The target is the SOUL heme-binding protein from Chlorobiaceae.

Target sequence: MSGFLLAGCSVVGKRSADEPSFTLQKKDGVFEVRHYGRTVYAETVVDGAYAKTSGVAFSRLAGYIFGKNRAKQKIPMTAPVLQEPVSLKIPMTAPVLQEKKGDGWLMSFVMPDGSRLETLPEPLDPAVKLREAEGRSVAVIGYAGLHSEKNIRKYAGLLKEWIGKKGYRAISEPRAASYDPPWTIPFLRRNEVQIDVE

Starting nanobody, numbered sequentially along the chain: EVQLVESGGGLVQAGGSLRLSCAASGSISSMVVVGWYRQAPGKQRVVVASIFNDDYTKYSNSVKGRFTISRDNAKNTVYLQMNSLKPEDTAVYYCWLLGPSGLQYWGQGTQVTVSS

In silico complex, binder last:
Amino acid sequence: MSGFLLAGCSVVGKRSADEPSFTLQKKDGVFEVRHYGRTVYAETVVDGAYAKTSGVAFSRLAGYIFGKNRAKQKIPMTAPVLQEPVSLKIPMTAPVLQEKKGDGWLMSFVMPDGSRLETLPEPLDPAVKLREAEGRSVAVIGYAGLHSEKNIRKYAGLLKEWIGKKGYRAISEPRAASYDPPWTIPFLRRNEVQIDVE
Amino acid sequence: EVQLVESGGGLVQAGGSLRLSCAASGSISSMVVVGWYRQAPGKQRVVVASIFNDDYTKYSNSVKGRFTISRDNAKNTVYLQMNSLKPEDTAVYYCWLLGPSGLQYWGQGTQVTVSS
């Protein structure tokens, strides 16, 4: 009886959120270049060290997607009020993005494909901002293991080197992307560093 | 690790009331949001009510004005007071917590049945 037991190793950390759509432009082992279309982010900046800021930032953004928001009311009374609050299975976006910003860290959740600023509800927390980005090419390095500032710096360095060797030009700072919940066994975690390129 | 145990479900006549409780084995005051979901037979699990770490509450339109979510952080317990119950409220009700690291906790659920 061959084959049907080969997957005895369980993958811990099932993903419960949709990922943004992209077109793959290049793949080279753990390196990729992807084109992401127009995207809306919910973002917040928290001053301080990486380890001390991520929980605060996550709480703000999760609050937004779980109901600390208000439907836009400048549209006629016949405009739909957001009634069904939530797909029950997707409490948070994937990936969660983090980027060094001055003396702090920016955290971003990716809004679902097709989201637009004018249709998304307004954040109740003034520290949460919505931002729309146009289509862009993104260089990516994938890695497993702990999602730490040390690893983010290491893999950003490797990605910058690869970008240069392939003739791309970096046009953004590095951002970390975390696809898995924190209880995922470290060597099974899917992490990335991303840099916009042209 | 947080475990959740719901109680307070049962059979009730339309127009009646029930109070659901959800006892957590750990602190709920640090959670981003705590809430109640329900799943009617053949339907998807949907949110009913949420209470956030700053006590902001949000209700689905179908229960607004009839249900009240609350919590007691000292007892690590979340409540759902359900008044003016309708047959359409018949479902399995689940307690749910979201931690600051993104970890989710679900209870096993408690059946609520509203007879006409």

Every structure and binding outcome described here is a computational prediction, not a measurement.

## Mutant 1: Gly102Asn

Gly102, in the binder's CDR3, only grazes target Phe58, Met92 and Trp183. With Asn there, predicted binding is reduced, and the starting design remains the template. The mutant cannot be placed reliably on the target. Glycine's flexibility may matter in the loop as it stands, but there are no new contacts to judge from.

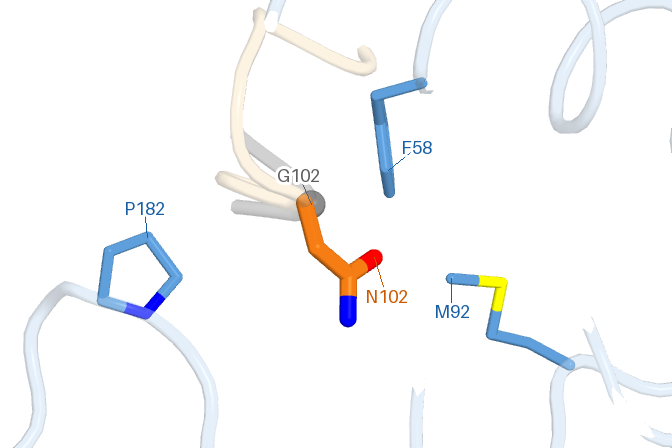
Gly102Asn near target Phe58, Met92 and Pro182, with the old side chain gray, the new one orange and target residues blue. These views use one predicted model apiece and draw its polar contacts as dashes; the text counts only contacts that most of the models share.

## Mutant 2: Asp54Tyr+Ser101Asn

Asp54 in CDR2 forms a salt bridge with target Lys68, while Ser101 in CDR3 rests against target Pro182. This pair is predicted to be very damaging and is dropped. No dependable binding mode emerges. Losing the charge opposite the lysine is a plausible cause, though Asn101 could contribute.

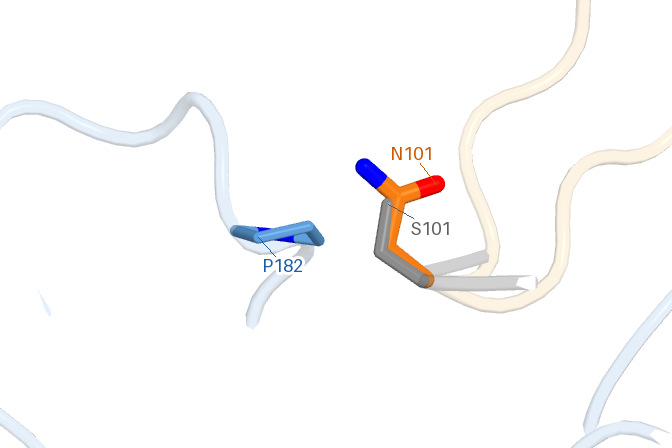
Ser101Asn beside target Pro182, overlaid on the template's pose.

## Mutant 3: Lys58Leu+Leu103Gln

The binder's Lys58 (CDR2) lies against target Gly67, and Leu103 (CDR3) against target Trp183. Predicted affinity increases, making this mutant the template. Both new side chains keep those partners, although the binder shifts and its Phe52 loses contact with Gly67. Leucine may suit a spot where lysine has no salt bridge, and glutamine can lie along a tryptophan ring, but neither replacement can be credited alone.

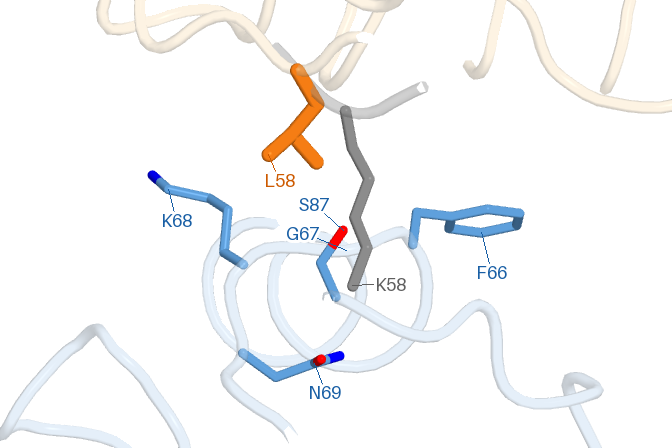
Lys58Leu with target Phe66, Gly67, Lys68 and Ser87.

## Mutant 4: Asn53Pro+Tyr56Lys

In CDR2, Asn53 brushes target Ser59, and Tyr56 leans on target Lys68 and Leu124. The modelled interface deteriorates sharply, so the template stays. The mutant's position on the target is uncertain. Proline could distort the loop, and Lys56 would put a positive charge beside the target's lysine.

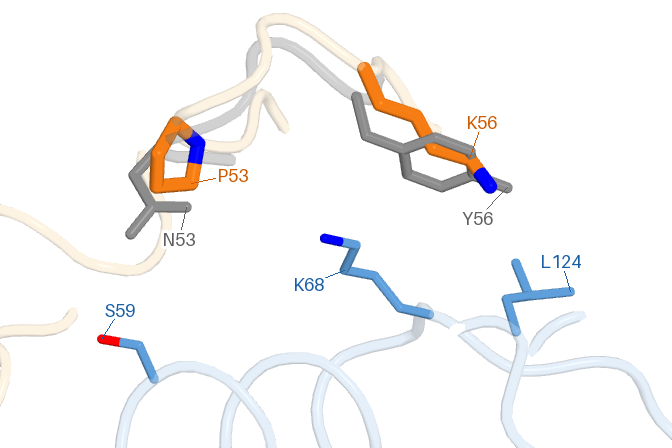
Asn53Pro and Tyr56Lys overlaid on the template's pose, with target Ser59, Lys68 and Leu124.

## Mutant 5: Val33Ile

Val33 in CDR1 makes no consistent contact with the target. Isoleucine is predicted to stabilize the complex and is carried forward. The binder settles into a shifted position, with Ile33 touching target Phe66. One extra carbon probably lets the side chain reach the ring while keeping valine's branched shape. Phe66 also meets the binder's Phe52, Trp96 and Leu98, so this extends an existing hydrophobic cluster.

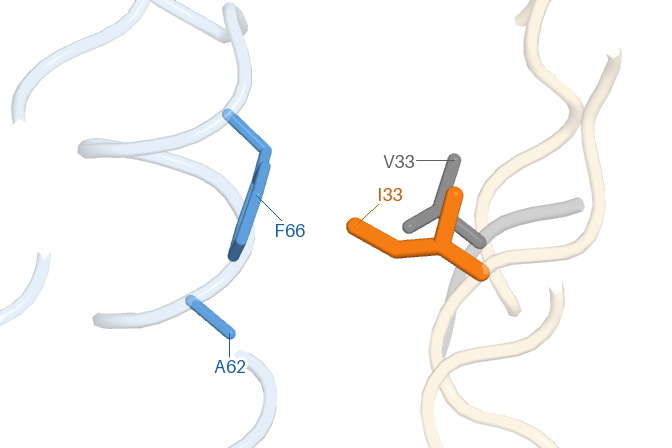
Val33Ile next to target Ala62 and Phe66.

## Mutant 6: Ile33Phe+Phe52Tyr+Leu58Ala+Gly102Thr

Ile33 touches target Phe66, and Phe52 in CDR2 covers target Gly63, Phe66 and Lys68. Leu58 now meets target Gly67 and Ser87, while Gly102 skims target Phe58 and Trp183. Predicted binding is greatly reduced, and all four replacements are discarded. No trustworthy complex is modelled. Larger side chains at 33 and 52 may crowd Phe66, and alanine offers less surface than leucine, but the effects cannot be separated.

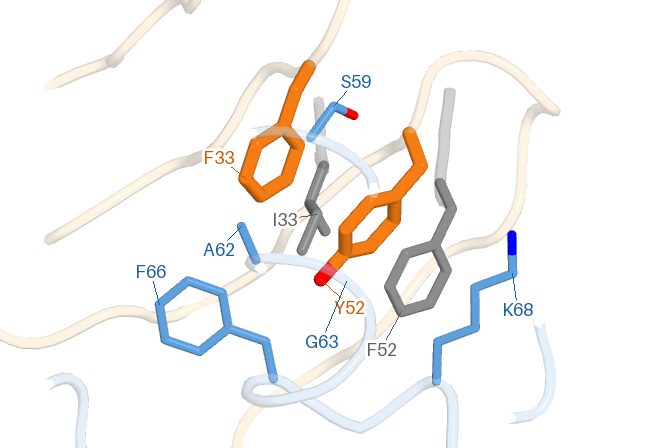
Ile33Phe and Phe52Tyr around target Ala62, Gly63, Phe66 and Lys68.

## Mutant 7: Leu58Phe

The binder's Leu58 sits against target Gly67 and Ser87. Predicted affinity decreases with phenylalanine, so leucine stays. The ring touches the same residues, which leaves the loss unexplained by contacts. A rigid aromatic group may simply fit this stretch of target loop less comfortably.

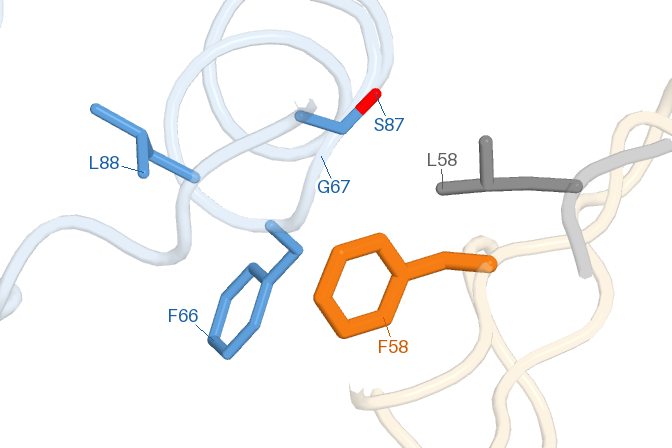
Leu58Phe near target Phe66, Gly67, Ser87 and Leu88.

## Mutant 8: Tyr56Arg+Leu98Ile+Gly99Ser+Gln103Tyr

In the template, Tyr56 contacts target Lys68. In CDR3, Leu98 touches target Phe58 and Phe66, Gly99 lies at the edge of target Phe58, and Gln103 rests on target Trp183. The set is predicted to destabilize the complex severely and is not kept. Its binding mode is unresolved. Arg56 again brings positive charge toward Lys68, and isoleucine, which branches closer to the backbone, may not reach the phenylalanines as leucine does.

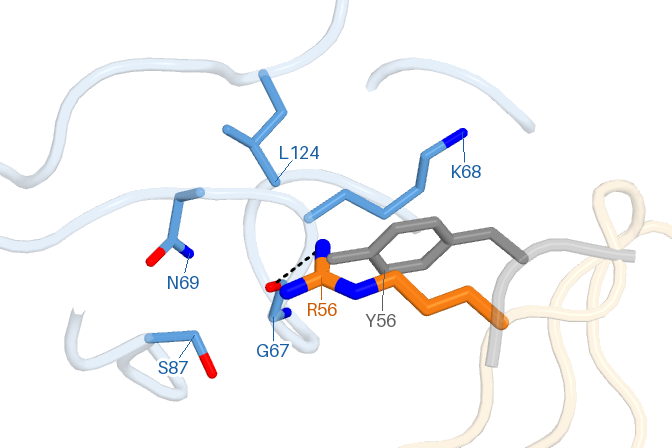
Tyr56Arg with target Gly67, Lys68, Asn69 and Leu124.

## Mutant 9: Val32Gln+Ile33Leu+Phe52Glu+Gln103Val

Val32 in CDR1 lies against target Phe58 and Ser59, and Ile33 against target Phe66. Phe52 spans target Gly63, Phe66 and Lys68, and Gln103 meets target Trp183. Here the modelled interface deteriorates badly, and the template is retained. The mutant finds no convincing placement. Gln32 and Glu52 would press polar groups onto a largely nonpolar helix face, a likely cost even with Lys68 nearby.

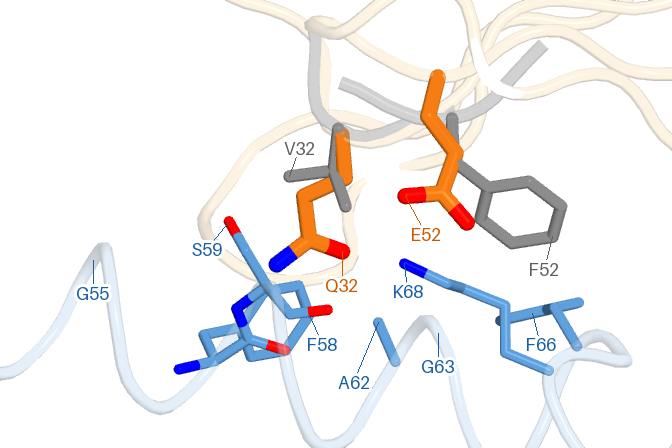
Val32Gln and Phe52Glu overlaid on the template's pose, with target Phe58, Ser59, Gly63, Phe66 and Lys68.

## Mutant 10: Phe52Tyr+Ser101Gly

Phe52 contacts target Gly63, Phe66 and Lys68, and Ser101 contacts target Pro182. Predicted binding is reduced, and neither replacement is adopted. Tyr52 keeps Gly63 and Lys68 but trades side-chain packing with Phe66 for a hydrogen bond to its backbone. Gly101 gives up Pro182 and only skims target Phe58, Pro181 and Trp183. The new hydrogen bond apparently does not make up for the packing lost across these positions.

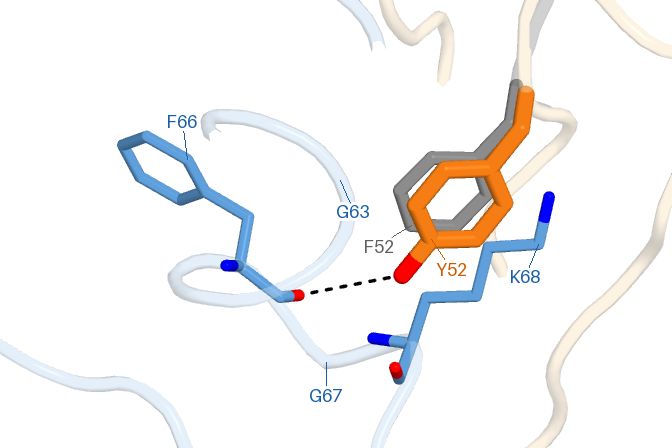
Phe52Tyr with target Gly63, Phe66, Gly67 and Lys68.

## Mutant 11: Gly99Asn+Pro100Gln+Ser101Met+Gly102Asn

This stretch of CDR3 is loosely engaged. Gly99, Pro100 and Gly102 graze target Phe58, Gly102 also grazes target Trp183, and Ser101 touches target Pro182. Together the replacements are predicted to be advantageous, and the mutant becomes the template.

Asn99 remains peripheral, but Gln100 reaches target Gly55 and hydrogen-bonds to target Ser59. Met101 keeps the Pro182 contact with a longer nonpolar side chain, and Asn102 settles against Phe58. The loop probably gains by engaging the helix more fully, though no one replacement can claim the benefit. Gly102Asn alone lowered predicted binding in the starting design, so its effect seems to depend on the surrounding sequence.

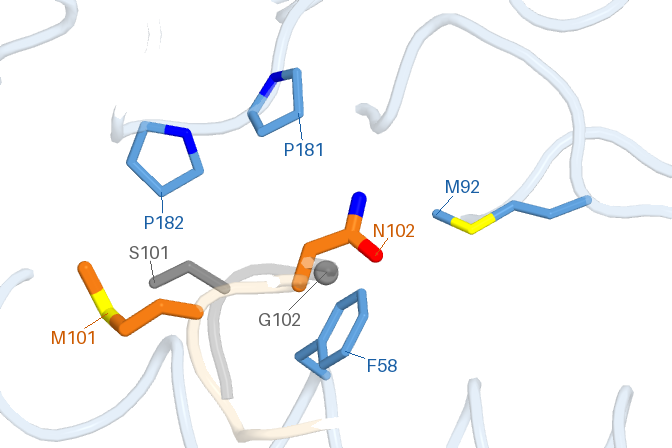
Ser101Met and Gly102Asn near target Phe58, Met92, Pro181 and Pro182.

## Mutant 12: Phe52Asn+Leu98Met+Met101Trp+Asn102Leu

Phe52 covers target Gly63, Phe66 and Lys68, and Leu98 touches target Phe58 and Phe66. Met101 rests on target Pro182, and Asn102 on target Phe58. Predicted affinity decreases steeply, so the template stands. The mutant has no well-defined position on the target. Asn52 removes a central aromatic ring, and tryptophan may be too bulky at 101, but any of the four could share the blame.

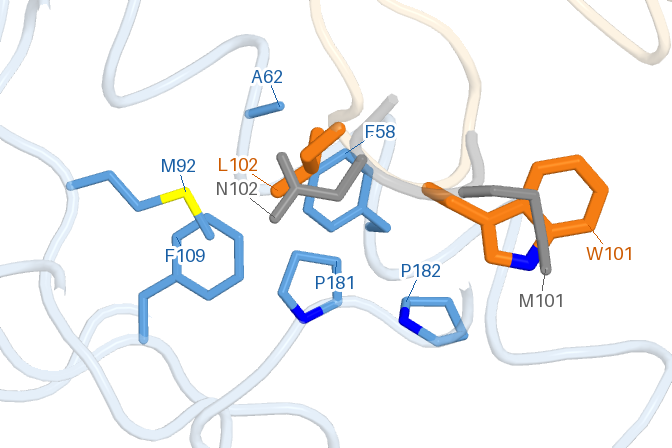
Met101Trp and Asn102Leu overlaid on the template's pose, with target Phe58, Met92, Pro181 and Pro182.

## Mutant 13: Asp54Trp+Tyr56Phe+Leu98Ile+Gln103Arg

Asp54 pairs with target Lys68, and Tyr56 lies against that lysine and target Leu124. Leu98 contacts target Phe58 and Phe66, and Gln103 contacts target Trp183. The combination is predicted to be highly damaging and is set aside. The modelled complex is too uncertain to read contacts from. Trp54 cannot form the salt bridge, and Leu98Ile recurs from mutant 8, making both reasonable suspects.

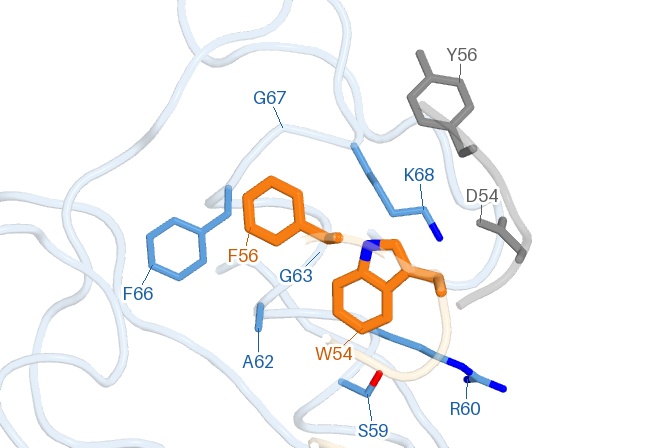
Asp54Trp and Tyr56Phe near target Gly63, Phe66, Gly67 and Lys68.

## Mutant 14: Phe52Pro+Tyr56Ala

Both CDR2 rings flank target Lys68, with Phe52 also touching target Gly63 and Phe66, and Tyr56 reaching target Leu124. Without them, predicted binding is much reduced, and the template is kept. The binder docks differently: Pro52 meets target Phe58 and Ala62 and makes a backbone hydrogen bond to target Ser59, while Ala56 touches target Phe66. The rings probably help fix the original orientation, and the smaller residues seem unable to supply an equivalent surface.

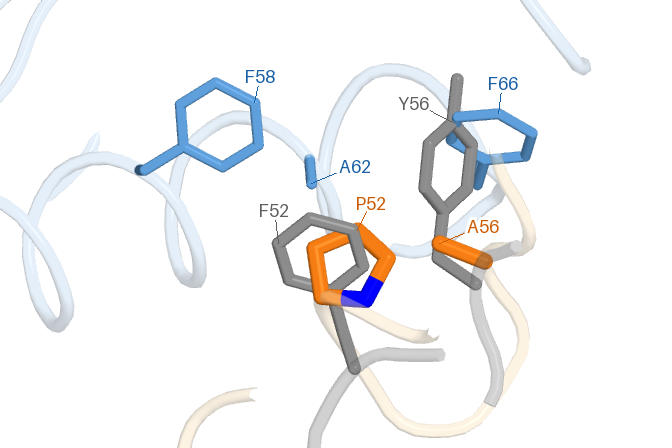
Phe52Pro and Tyr56Ala with target Phe58, Ala62 and Phe66, the old binder overlaid on the new pose.

## Mutant 15: Phe52Gly+Asp54Ala

Phe52 lies across target Gly63, Phe66 and Lys68, and Asp54 supplies the negative charge opposite that lysine. Trimming both is predicted to destabilize the complex greatly, so both original residues remain. No credible binding mode is found. The likely reason is that CDR2 loses its hydrophobic packing and its charge pairing at once.

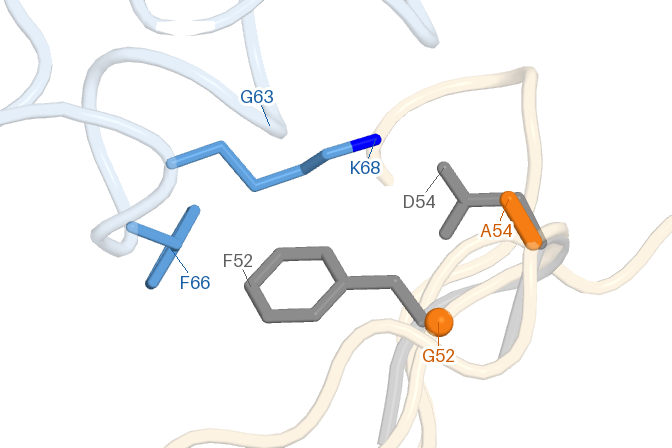
Phe52Gly and Asp54Ala overlaid on the template's pose, with target Gly63, Phe66 and Lys68.

## Mutant 16: Asn53Gln+Asp54Thr+Leu98Ile+Asn99Leu

Asn53 and Asn99 make only glancing contact, with target Ser59 and Phe58 respectively. Asp54 pairs with target Lys68, and Leu98 touches target Phe58 and Phe66. The modelled interface deteriorates drastically, and the mutant is dropped. Its placement is unreliable. As in mutant 13, removal of Asp54 coincides with Leu98Ile, so either or both may be responsible.

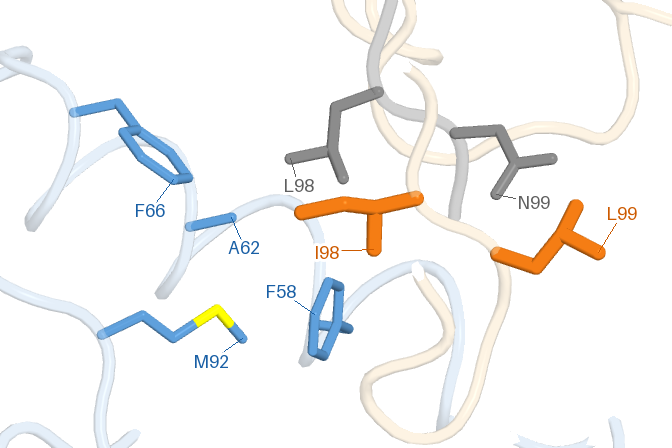
Leu98Ile and Asn99Leu near target Phe58, Ala62, Phe66 and Met92.

## Mutant 17: Tyr56Trp

Tyr56 rests against target Lys68 and Leu124. With tryptophan, predicted affinity decreases, and tyrosine is retained. The binder shifts, and Trp56 keeps Lys68 and picks up target Phe66 and Gly67 but loses Leu124. The larger ring probably needs an adjustment that costs more than its new contacts return.

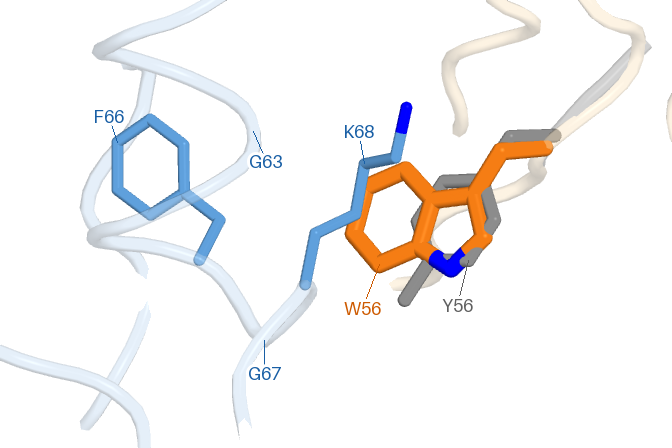
Tyr56Trp with target Gly63, Phe66, Gly67 and Lys68, the old binder overlaid on the new pose.

## What the target wants

The best design is mutant 11, which carries Val33Ile+Lys58Leu+Gly99Asn+Pro100Gln+Ser101Met+Gly102Asn+Leu103Gln. Its interface is modelled with confidence, and predicted binding is greatly improved over the start.

Final sequence: EVQLVESGGGLVQAGGSLRLSCAASGSISSMVIVGWYRQAPGKQRVVVASIFNDDYTLYSNSVKGRFTISRDNAKNTVYLQMNSLKPEDTAVYYCWLLNQMNQQYWGQGTQVTVSS

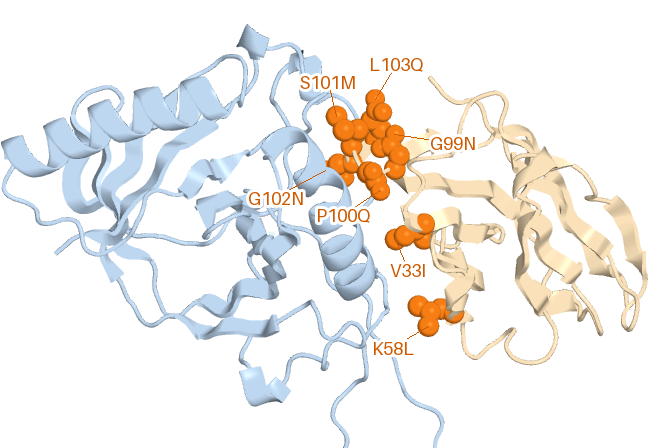
The final complex, with the target pale blue, the binder pale orange and side chains that differ from the start as orange spheres.

The predictions favor a close hydrophobic fit around the target helix bearing Phe58 and Phe66. The binder's Ile33, Phe52, Trp96 and Leu98 gather on Phe66, with Val32 nearby on target Ser59. Ile33 is the only gain isolated by a single replacement. Every mutant that alters Phe52 or Leu98 fares worse, though always with other changes present.

At target Lys68, the models favor an acidic residue at binder position 54 and tyrosine at 56. Binder position 58 suits a medium aliphatic side chain against target Gly67. In CDR3, the favored combination has Gln100 hydrogen-bonding to target Ser59, with Met101, Asn102 and Gln103 lying on target Pro182, Phe58 and Trp183 respectively. The framework also contributes in the final model, through an untested hydrogen bond from Tyr37 to target Lys89 and an untested salt bridge from Lys64 to target Glu84.

The predictions argue against enlarging binder residues 56 and 58 to tryptophan and phenylalanine. Less directly, they also disfavor removing Asp54, placing positive charge at 56, putting isoleucine at 98, and using small or polar residues at 52.